# Fitting a nanobody to the loops and helices of a TrmB domain

This site posed a mixed chemical problem: acidic and polar loops lay beside helices bearing exposed leucines and charges of both signs. A binder had to cover the nonpolar surface without stranding polar groups. The target was the transcription regulator TrmB N-terminal domain-containing protein from Caldalkalibacillus, and the binder was a 116-residue nanobody.

Target sequence: MPCTQPESFLSSTEIRFYLQALLDQPLTETELSKQVQHPLFKVRSTVRELARLGYVQQEEHVSLTEKGLTYLRGAQETQDT

Starting binder: QVQLQESGGGLVQAGGSLRLSCAASGNTSGIYNMGWYRQAPGKEREFVAGIRLERTTYADSVKGRFTISRDNAKNTVYLQMNSLKPEDTAVYYCAAIDRLELRLYWGQGTQVTVSS

Predicted starting complex, target first:
Amino acid sequence: MPCTQPESFLSSTEIRFYLQALLDQPLTETELSKQVQHPLFKVRSTVRELARLGYVQQEEHVSLTEKGLTYLRGAQETQDT
Amino acid sequence: QVQLQESGGGLVQAGGSLRLSCAASGNTSGIYNMGWYRQAPGKEREFVAGIRLERTTYADSVKGRFTISRDNAKNTVYLQMNSLKPEDTAVYYCAAIDRLELRLYWGQGTQVTVSS
Repeated sequence: MPCTQPESFLSSTEIRFYLQALLDQPLTETELSKQVQHPLFKVRSTVRELARLGYVQQEEHVSLTEKGLTYLRGAQETQDT
Repeated sequence: QVQLQESGGGLVQAGGSLRLSCAASGNTSGIYNMGWYRQAPGKEREFVAGIRLERTTYADSVKGRFTISRDNAKNTVYLQMNSLKPEDTAVYYCAAIDRLELRLYWGQGTQVTVSS
């Protein structure tokens, strides 16, 4: 069964990768860049898109929203089945 | 489900101290990290401090003045707030992510008011 993701330049794999990095604690964009090992310009672009999708709150620290956690739950349930 | 209950808020003069508590109850087996956020009137909620195992993280505006700690036996986190400033005035919320259920829990908030 194909899962239709919202219109975005991010793949579902990329979305999950970033959201999982934020599960342990909110991170600044600089900290997140180190965590995911992506250059800061890519991290800033990705975070802006994740915020547009409603998955994160973008401020000094990037933090997950309930919608972002719901996205992760959906992806995890698909894999576990 | 997890319930979070904050306490310890109040009115304090600038330069004073307060200690906030957040007690977690219910099925806390998946609660790995807990933290504090605050929201001043007319502003977005902002991250203040978080604790995961032994690792602590702070917003730049509170570093050196606030200390987060945890009592695992009581499932309680604390926020010691020293050298309080009027700009620290806000409703302070406790938050936790259940990593097993992938759910975000919030407390109801406690008011902190710092007068000059």

All structures and binding outcomes were predictions, with no experiment behind them. Numbering is sequential along each chain and follows no antibody scheme.

Initially, binder Asn33, Arg52 and Arg99 surrounded target Asp24, framework Phe47 rested against target Pro26 and His61, and the binder's CDR3 loop covered target Leu23, Leu69, Leu72 and Arg73. Each candidate was made from, and compared with, the baseline, meaning the best design up to then.

## CDR2 beside target Gln25 and Glu60

The binder bearing T57N and A59L was predicted to stick far better than the starting design. In CDR2, Thr57 had hydrogen-bonded to target Gln25, whereas Asn57 reached the backbone of Pro26. Binder Ala59 had only grazed the target, while the longer leucine lay against its Glu60. Extra reach at either position may have helped, and the pair entered the baseline together.

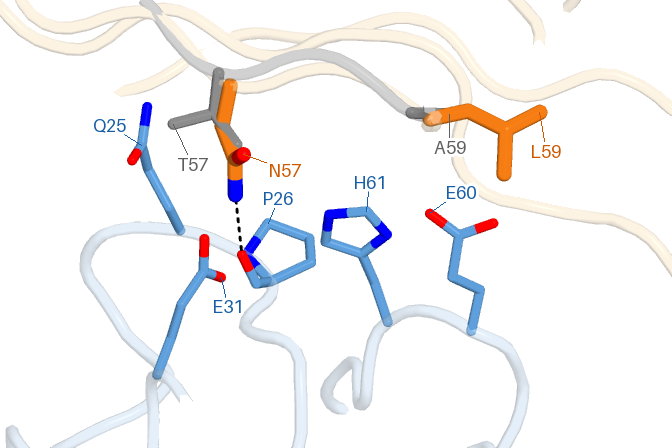
T57N and A59L near target Gln25, Pro26, Glu31, Glu60 and His61, with old side chains gray, new ones orange and target residues blue. Only one of the repeated predictions is pictured each time, with dashes for its possible hydrogen bonds; the text follows the consensus of the predictions, so the two can differ.

The computed outcome for R55K was a wash, and the baseline stood. CDR2 Arg55 had merely brushed target Gln25, and lysine kept the charge without finding a lasting partner. Binder Asn57 gained contact with Gln25, to no evident benefit.

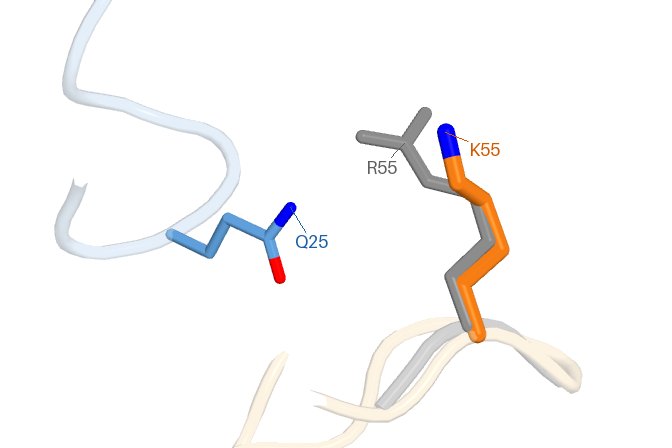
R55K beside target Gln25.

## Around target Asp24, His61 and Arg73

In the variant with N33R, N57I and R99T, modelled binding was far weaker than in the baseline, and it was dropped. No reliable pose emerged, leaving only the old contacts to interpret. Binder Asn33 had hydrogen-bonded to the target backbone at Leu23 and Asp24, Asn57 had done so at Pro26, and Arg99 had formed a salt bridge with Asp24. An isoleucine side chain cannot hydrogen-bond and threonine has no charge, so several losses may have compounded.

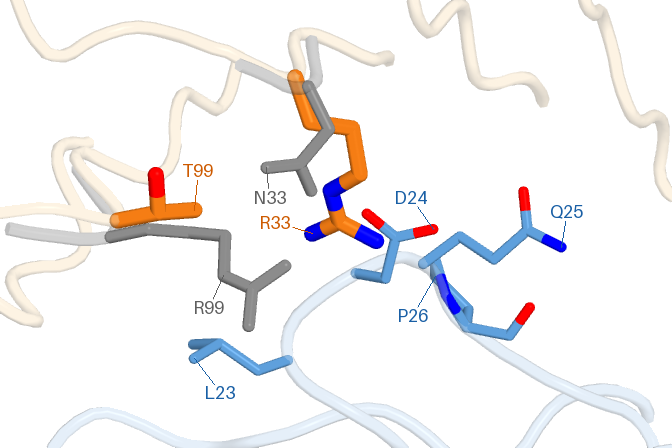
N33R and R99T with target Leu23, Asp24, Gln25 and Pro26.

In silico, Y58Q with R103L lowered affinity sharply, and neither was kept. Binder Tyr58 had skimmed target Glu60 and His61, while CDR3 Arg103 had leaned on target Arg73 despite their shared charge. Removing that repulsion did not rescue the pair, and without a trustworthy pose the cause remained open.

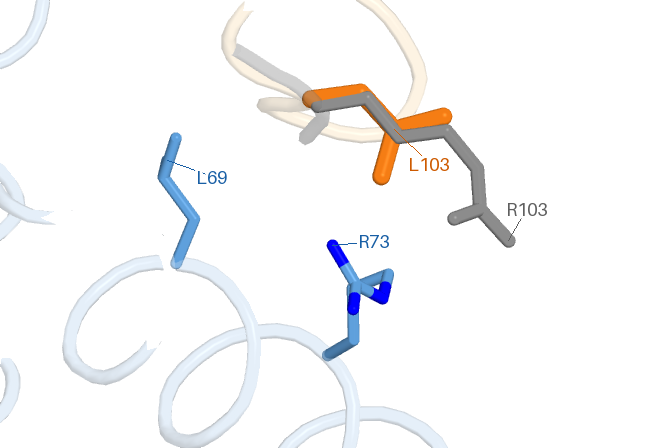
R103L, laid onto the earlier design's pose, with target Leu69 and Arg73.

Carrying Y58R alone, the candidate was predicted to be a weaker binder than the baseline, so tyrosine stayed. Arginine, like the ring before it, made only glancing contact with target His61. The contacts did not explain the loss.

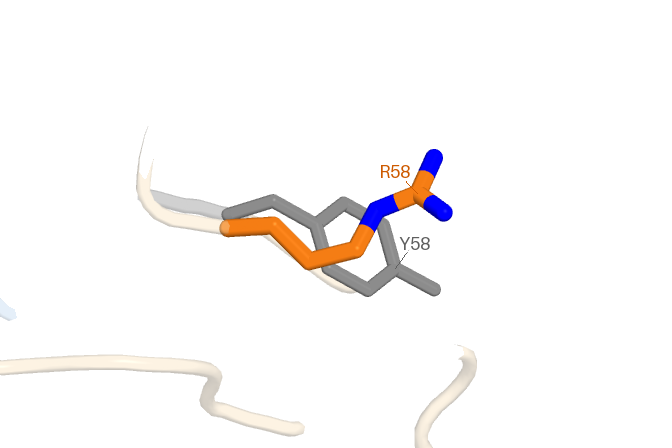
Y58R, with no target residue near enough to draw.

With N33F, the binder was expected to hold the target better than the baseline did. This CDR1 position gave up its hydrogen bonds to the target backbone and spread a ring across target Asp24, Gln25 and Pro26. Framework Tyr37 also settled against target Ser63. Even polar loops offer carbon surface, especially at proline, and covering it apparently outweighed the lost bonds. Phe33 joined the baseline.

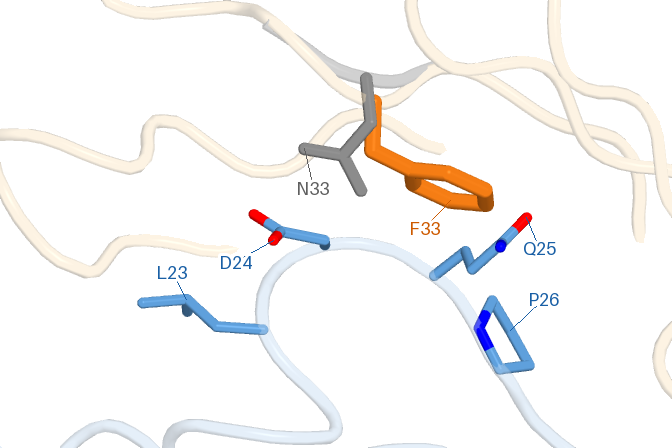
N33F with target Leu23, Asp24, Gln25 and Pro26.

For F33N with L100V, the predicted outcome was a loss, and the baseline was retained. Binder Asn33 regained its bonds to the target backbone but no longer covered Gln25 and Pro26, although binder Ile97 picked up target Leu69. Neither residue at CDR3 position 100 engaged the target steadily, which pointed to the missing ring.

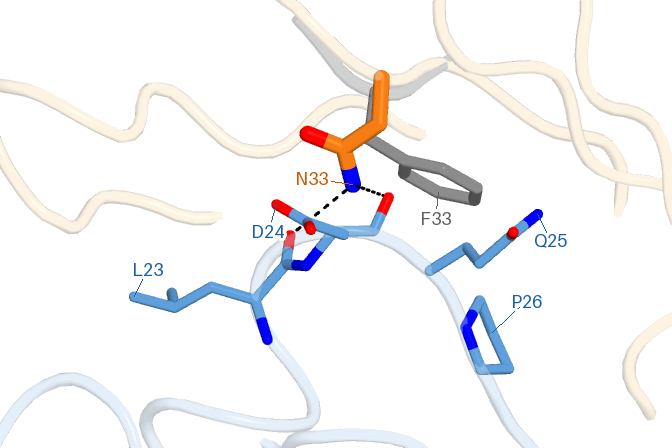
F33N with target Leu23, Asp24, Gln25 and Pro26.

In the candidate combining Y32N, R52H and E54D, the computed association was stronger than in the baseline. CDR1 Asn32 hydrogen-bonded to target Asp24, where tyrosine had lacked a stable contact. CDR2 His52 stayed against Asp24 without arginine's salt bridge, and position 54 remained disengaged. With binder Arg99 already pairing that carboxylate, a neutral donor may have served better than another cation, though no substitution was isolated. All three were carried forward.

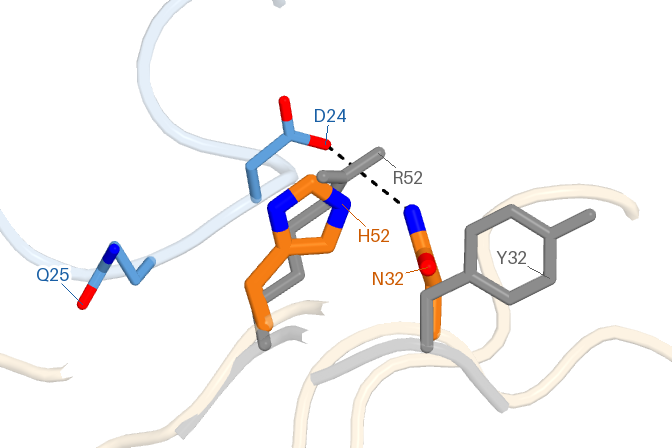
R52H and Y32N with target Asp24 and Gln25.

## CDR3 and the flanking loops

Together, Y58I, R103K and L104T cut predicted affinity severely and were discarded. In the current baseline, binder Tyr58 made a backbone hydrogen bond to target His61, and Arg103 and Leu104 lay against target Arg73 and Glu66, respectively. All three replacements made only faint contact. Binder His52 gained target Gln25, but Asn32 lost its bond to target Asp24 and Tyr37 left target Ser63, suggesting a widespread loosening.

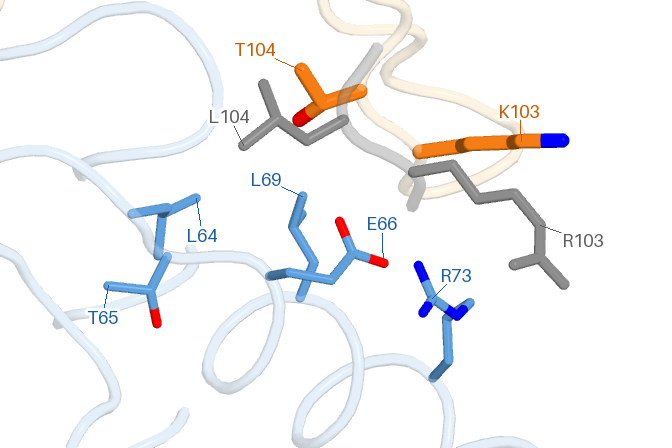
L104T and R103K with target Leu64, Thr65, Glu66, Leu69 and Arg73.

Carrying F33Q, I97L and R99H, the nanobody was modelled as a far weaker binder and was set aside. Binder Leu97 reached target Leu69, but Gln33 scarcely met the loop that phenylalanine had covered. His99, shorter than arginine and mostly neutral, lost both the salt bridge to target Asp24 and the packing against Leu23. The contacts of binder Asn32 and Tyr37 went too. A weakened grip around Asp24 was the likely cause.

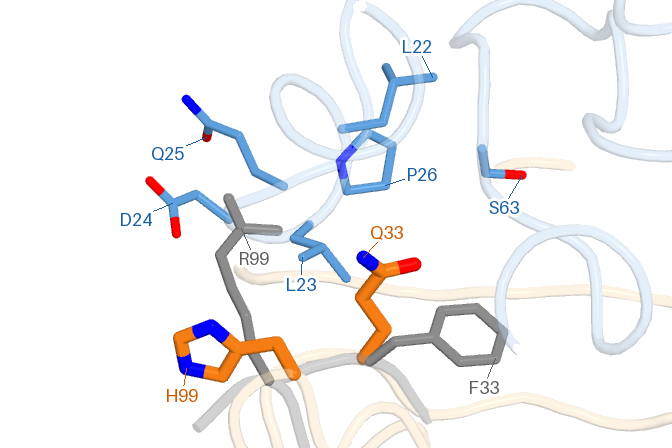
F33Q and R99H, with the old binder laid onto the new pose, beside target Leu22, Leu23, Asp24, Gln25, Pro26 and Ser63.

The binder bearing Y58N, R103A and L104Y was predicted to stick far worse than the baseline and went no further. Yet Asn58 preserved the backbone bond to target His61, and Tyr104 spread over target Leu64, Thr65, Glu66 and Leu69, hydrogen-bonding to the Leu64 backbone. Binder Trp106 also bonded to Glu66. The visible loss was at position 103, where alanine hardly reached target Arg73. That or the missing Tyr58 ring may have outweighed the added contacts.

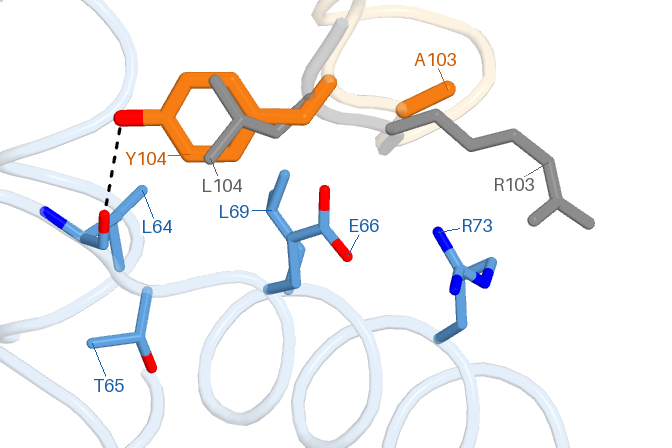
L104Y and R103A with target Leu64, Thr65, Glu66, Leu69 and Arg73.

The computed result for H52A, Y58S and L104E was a large loss, leaving the baseline unchanged. Binder Ala52 still touched target Asp24, but Ser58 lost the bond to target His61, and Tyr37 slipped off target Ser63. Binder Glu104 lay against target Glu66 and Leu69 and bonded to the Glu66 backbone. This brought two carboxylates close together, a plausible part of the cost.

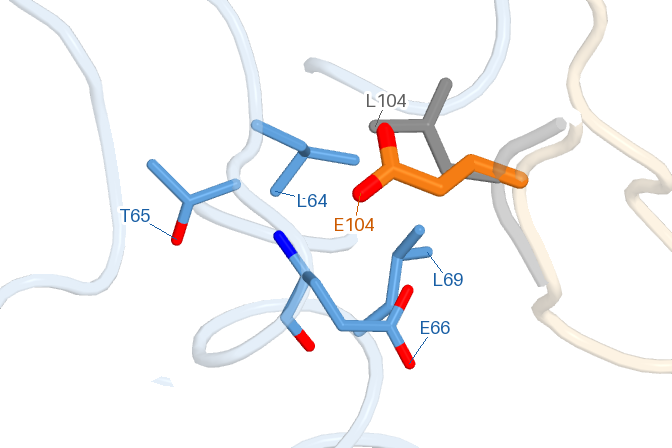
L104E with target Leu64, Thr65, Glu66 and Leu69.

In the Y58F, L59Q and L104A variant, predicted binding was weaker than in the baseline, and it was not adopted. Binder Phe58 kept the backbone bond to target His61, while Gln59 and Ala104 largely gave up the leucines' contacts with target Glu60 and Glu66. Those leucines had probably covered the glutamates' carbon stems, although the lost tyrosine hydroxyl could also have mattered.

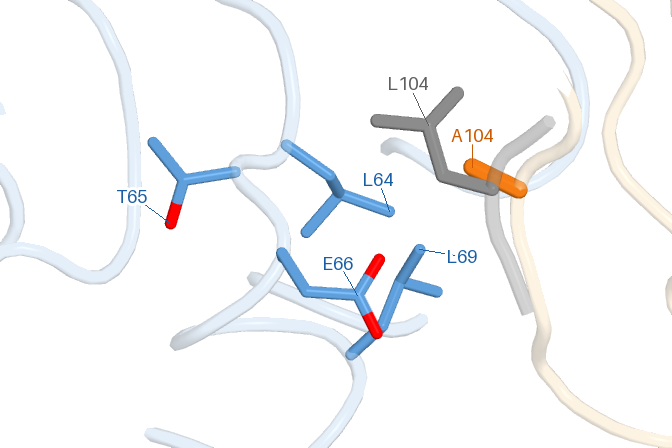
L104A with target Leu64, Thr65, Glu66 and Leu69.

## The middle of CDR3 and target Leu23, Leu72 and Arg73

In silico, L100V alone left affinity about the same and was not taken up. Neither side chain had a steady target partner. This supported attributing the earlier loss with F33N and L100V to position 33.

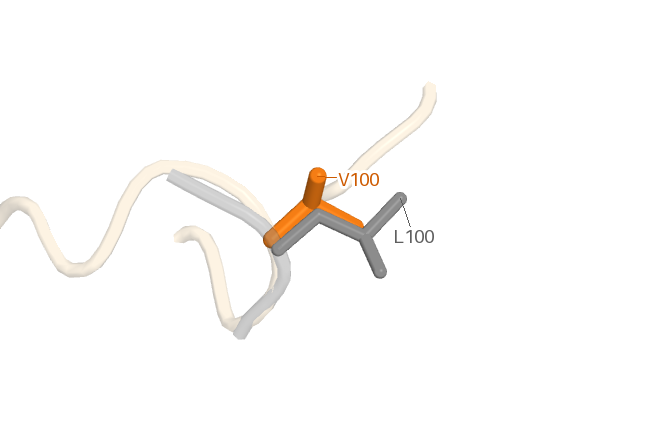
L100V, with no target residue near enough to draw.

Carrying G50T, R55N and L102I, the candidate was expected to bind far more weakly, and it was dropped. It yielded no dependable pose. Binder Gly50 and Arg55 had only skirted target Gln25, whereas Leu102 had nestled among target Leu23, Leu72 and Arg73. Branching near the backbone at position 50 or 102 might have spoiled the fit, but the effects could not be separated.

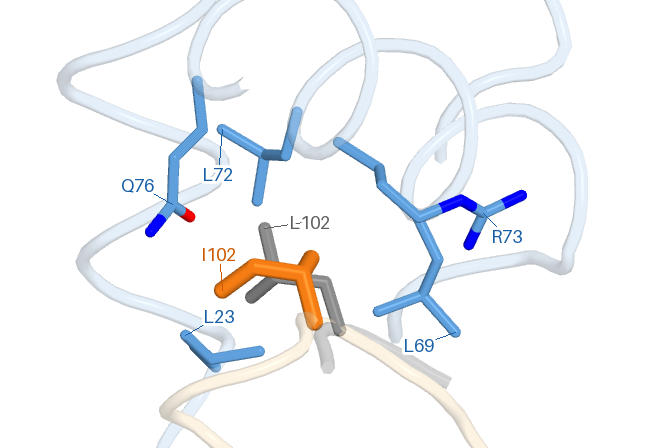
L102I with target Leu23, Leu69, Leu72, Arg73 and Gln76.

The binder bearing L102R was predicted to hold the target less well than the baseline, so leucine remained. Arginine kept the contacts with target Leu23 and Arg73, including the backbone bond, and added a hydrogen bond to target Gln76, but it lost Leu72. Reduced nonpolar contact and a positive charge near Arg73 probably cost more than the new bond returned.

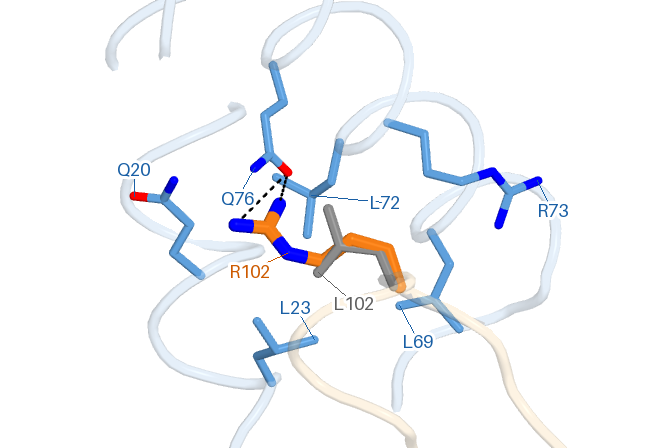
L102R with target Gln20, Leu23, Leu69, Leu72, Arg73 and Gln76.

## The whole interface

The best design carried Y32N, N33F, R52H, E54D, T57N and A59L. It had a confidently modelled interface and was predicted to bind far better than the start.

Final binder: QVQLQESGGGLVQAGGSLRLSCAASGNTSGINFMGWYRQAPGKEREFVAGIHLDRTNYLDSVKGRFTISRDNAKNTVYLQMNSLKPEDTAVYYCAAIDRLELRLYWGQGTQVTVSS

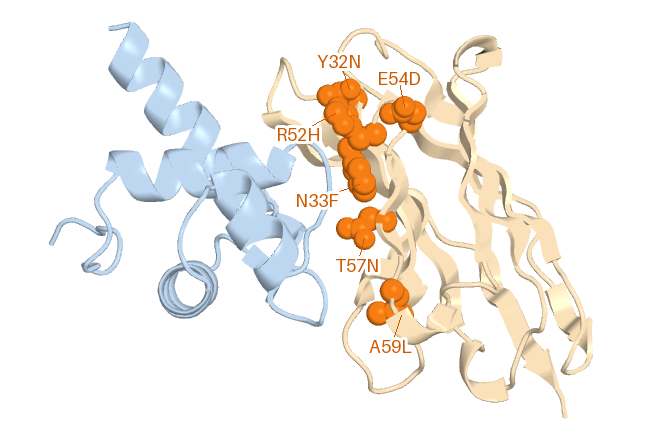
The final complex, with the target pale blue, the binder pale orange and side chains that differ from the start as orange spheres.

The predictions favored an aromatic ring at binder position 33 over the target's Asp24 to Pro26 loop, and leucine at 102 against target Leu23 and Leu72. Single substitutions supported both, as well as tyrosine over arginine at 58.

The other preferences rested on combined changes. Around target Asp24, the favored binder offered a hydrogen-bond donor at 32, histidine at 52 and arginine at 99. Its Asn57 supplied an amide that ultimately bonded to target Pro26, Glu31 and His61, while its Leu59 and Leu104 covered target Glu60 and Glu66. Binder Arg103 looked unfavorable beside target Arg73, yet every candidate replacing it fared far worse.

The models tolerated conservative changes at binder positions 55 and 100. They argued against arginine at 102 and, less directly, against polar residues at 33, an acid at 104 and shorter side chains at 99 or 103. An added hydrogen bond was no assurance of better predicted binding when existing packing was given up.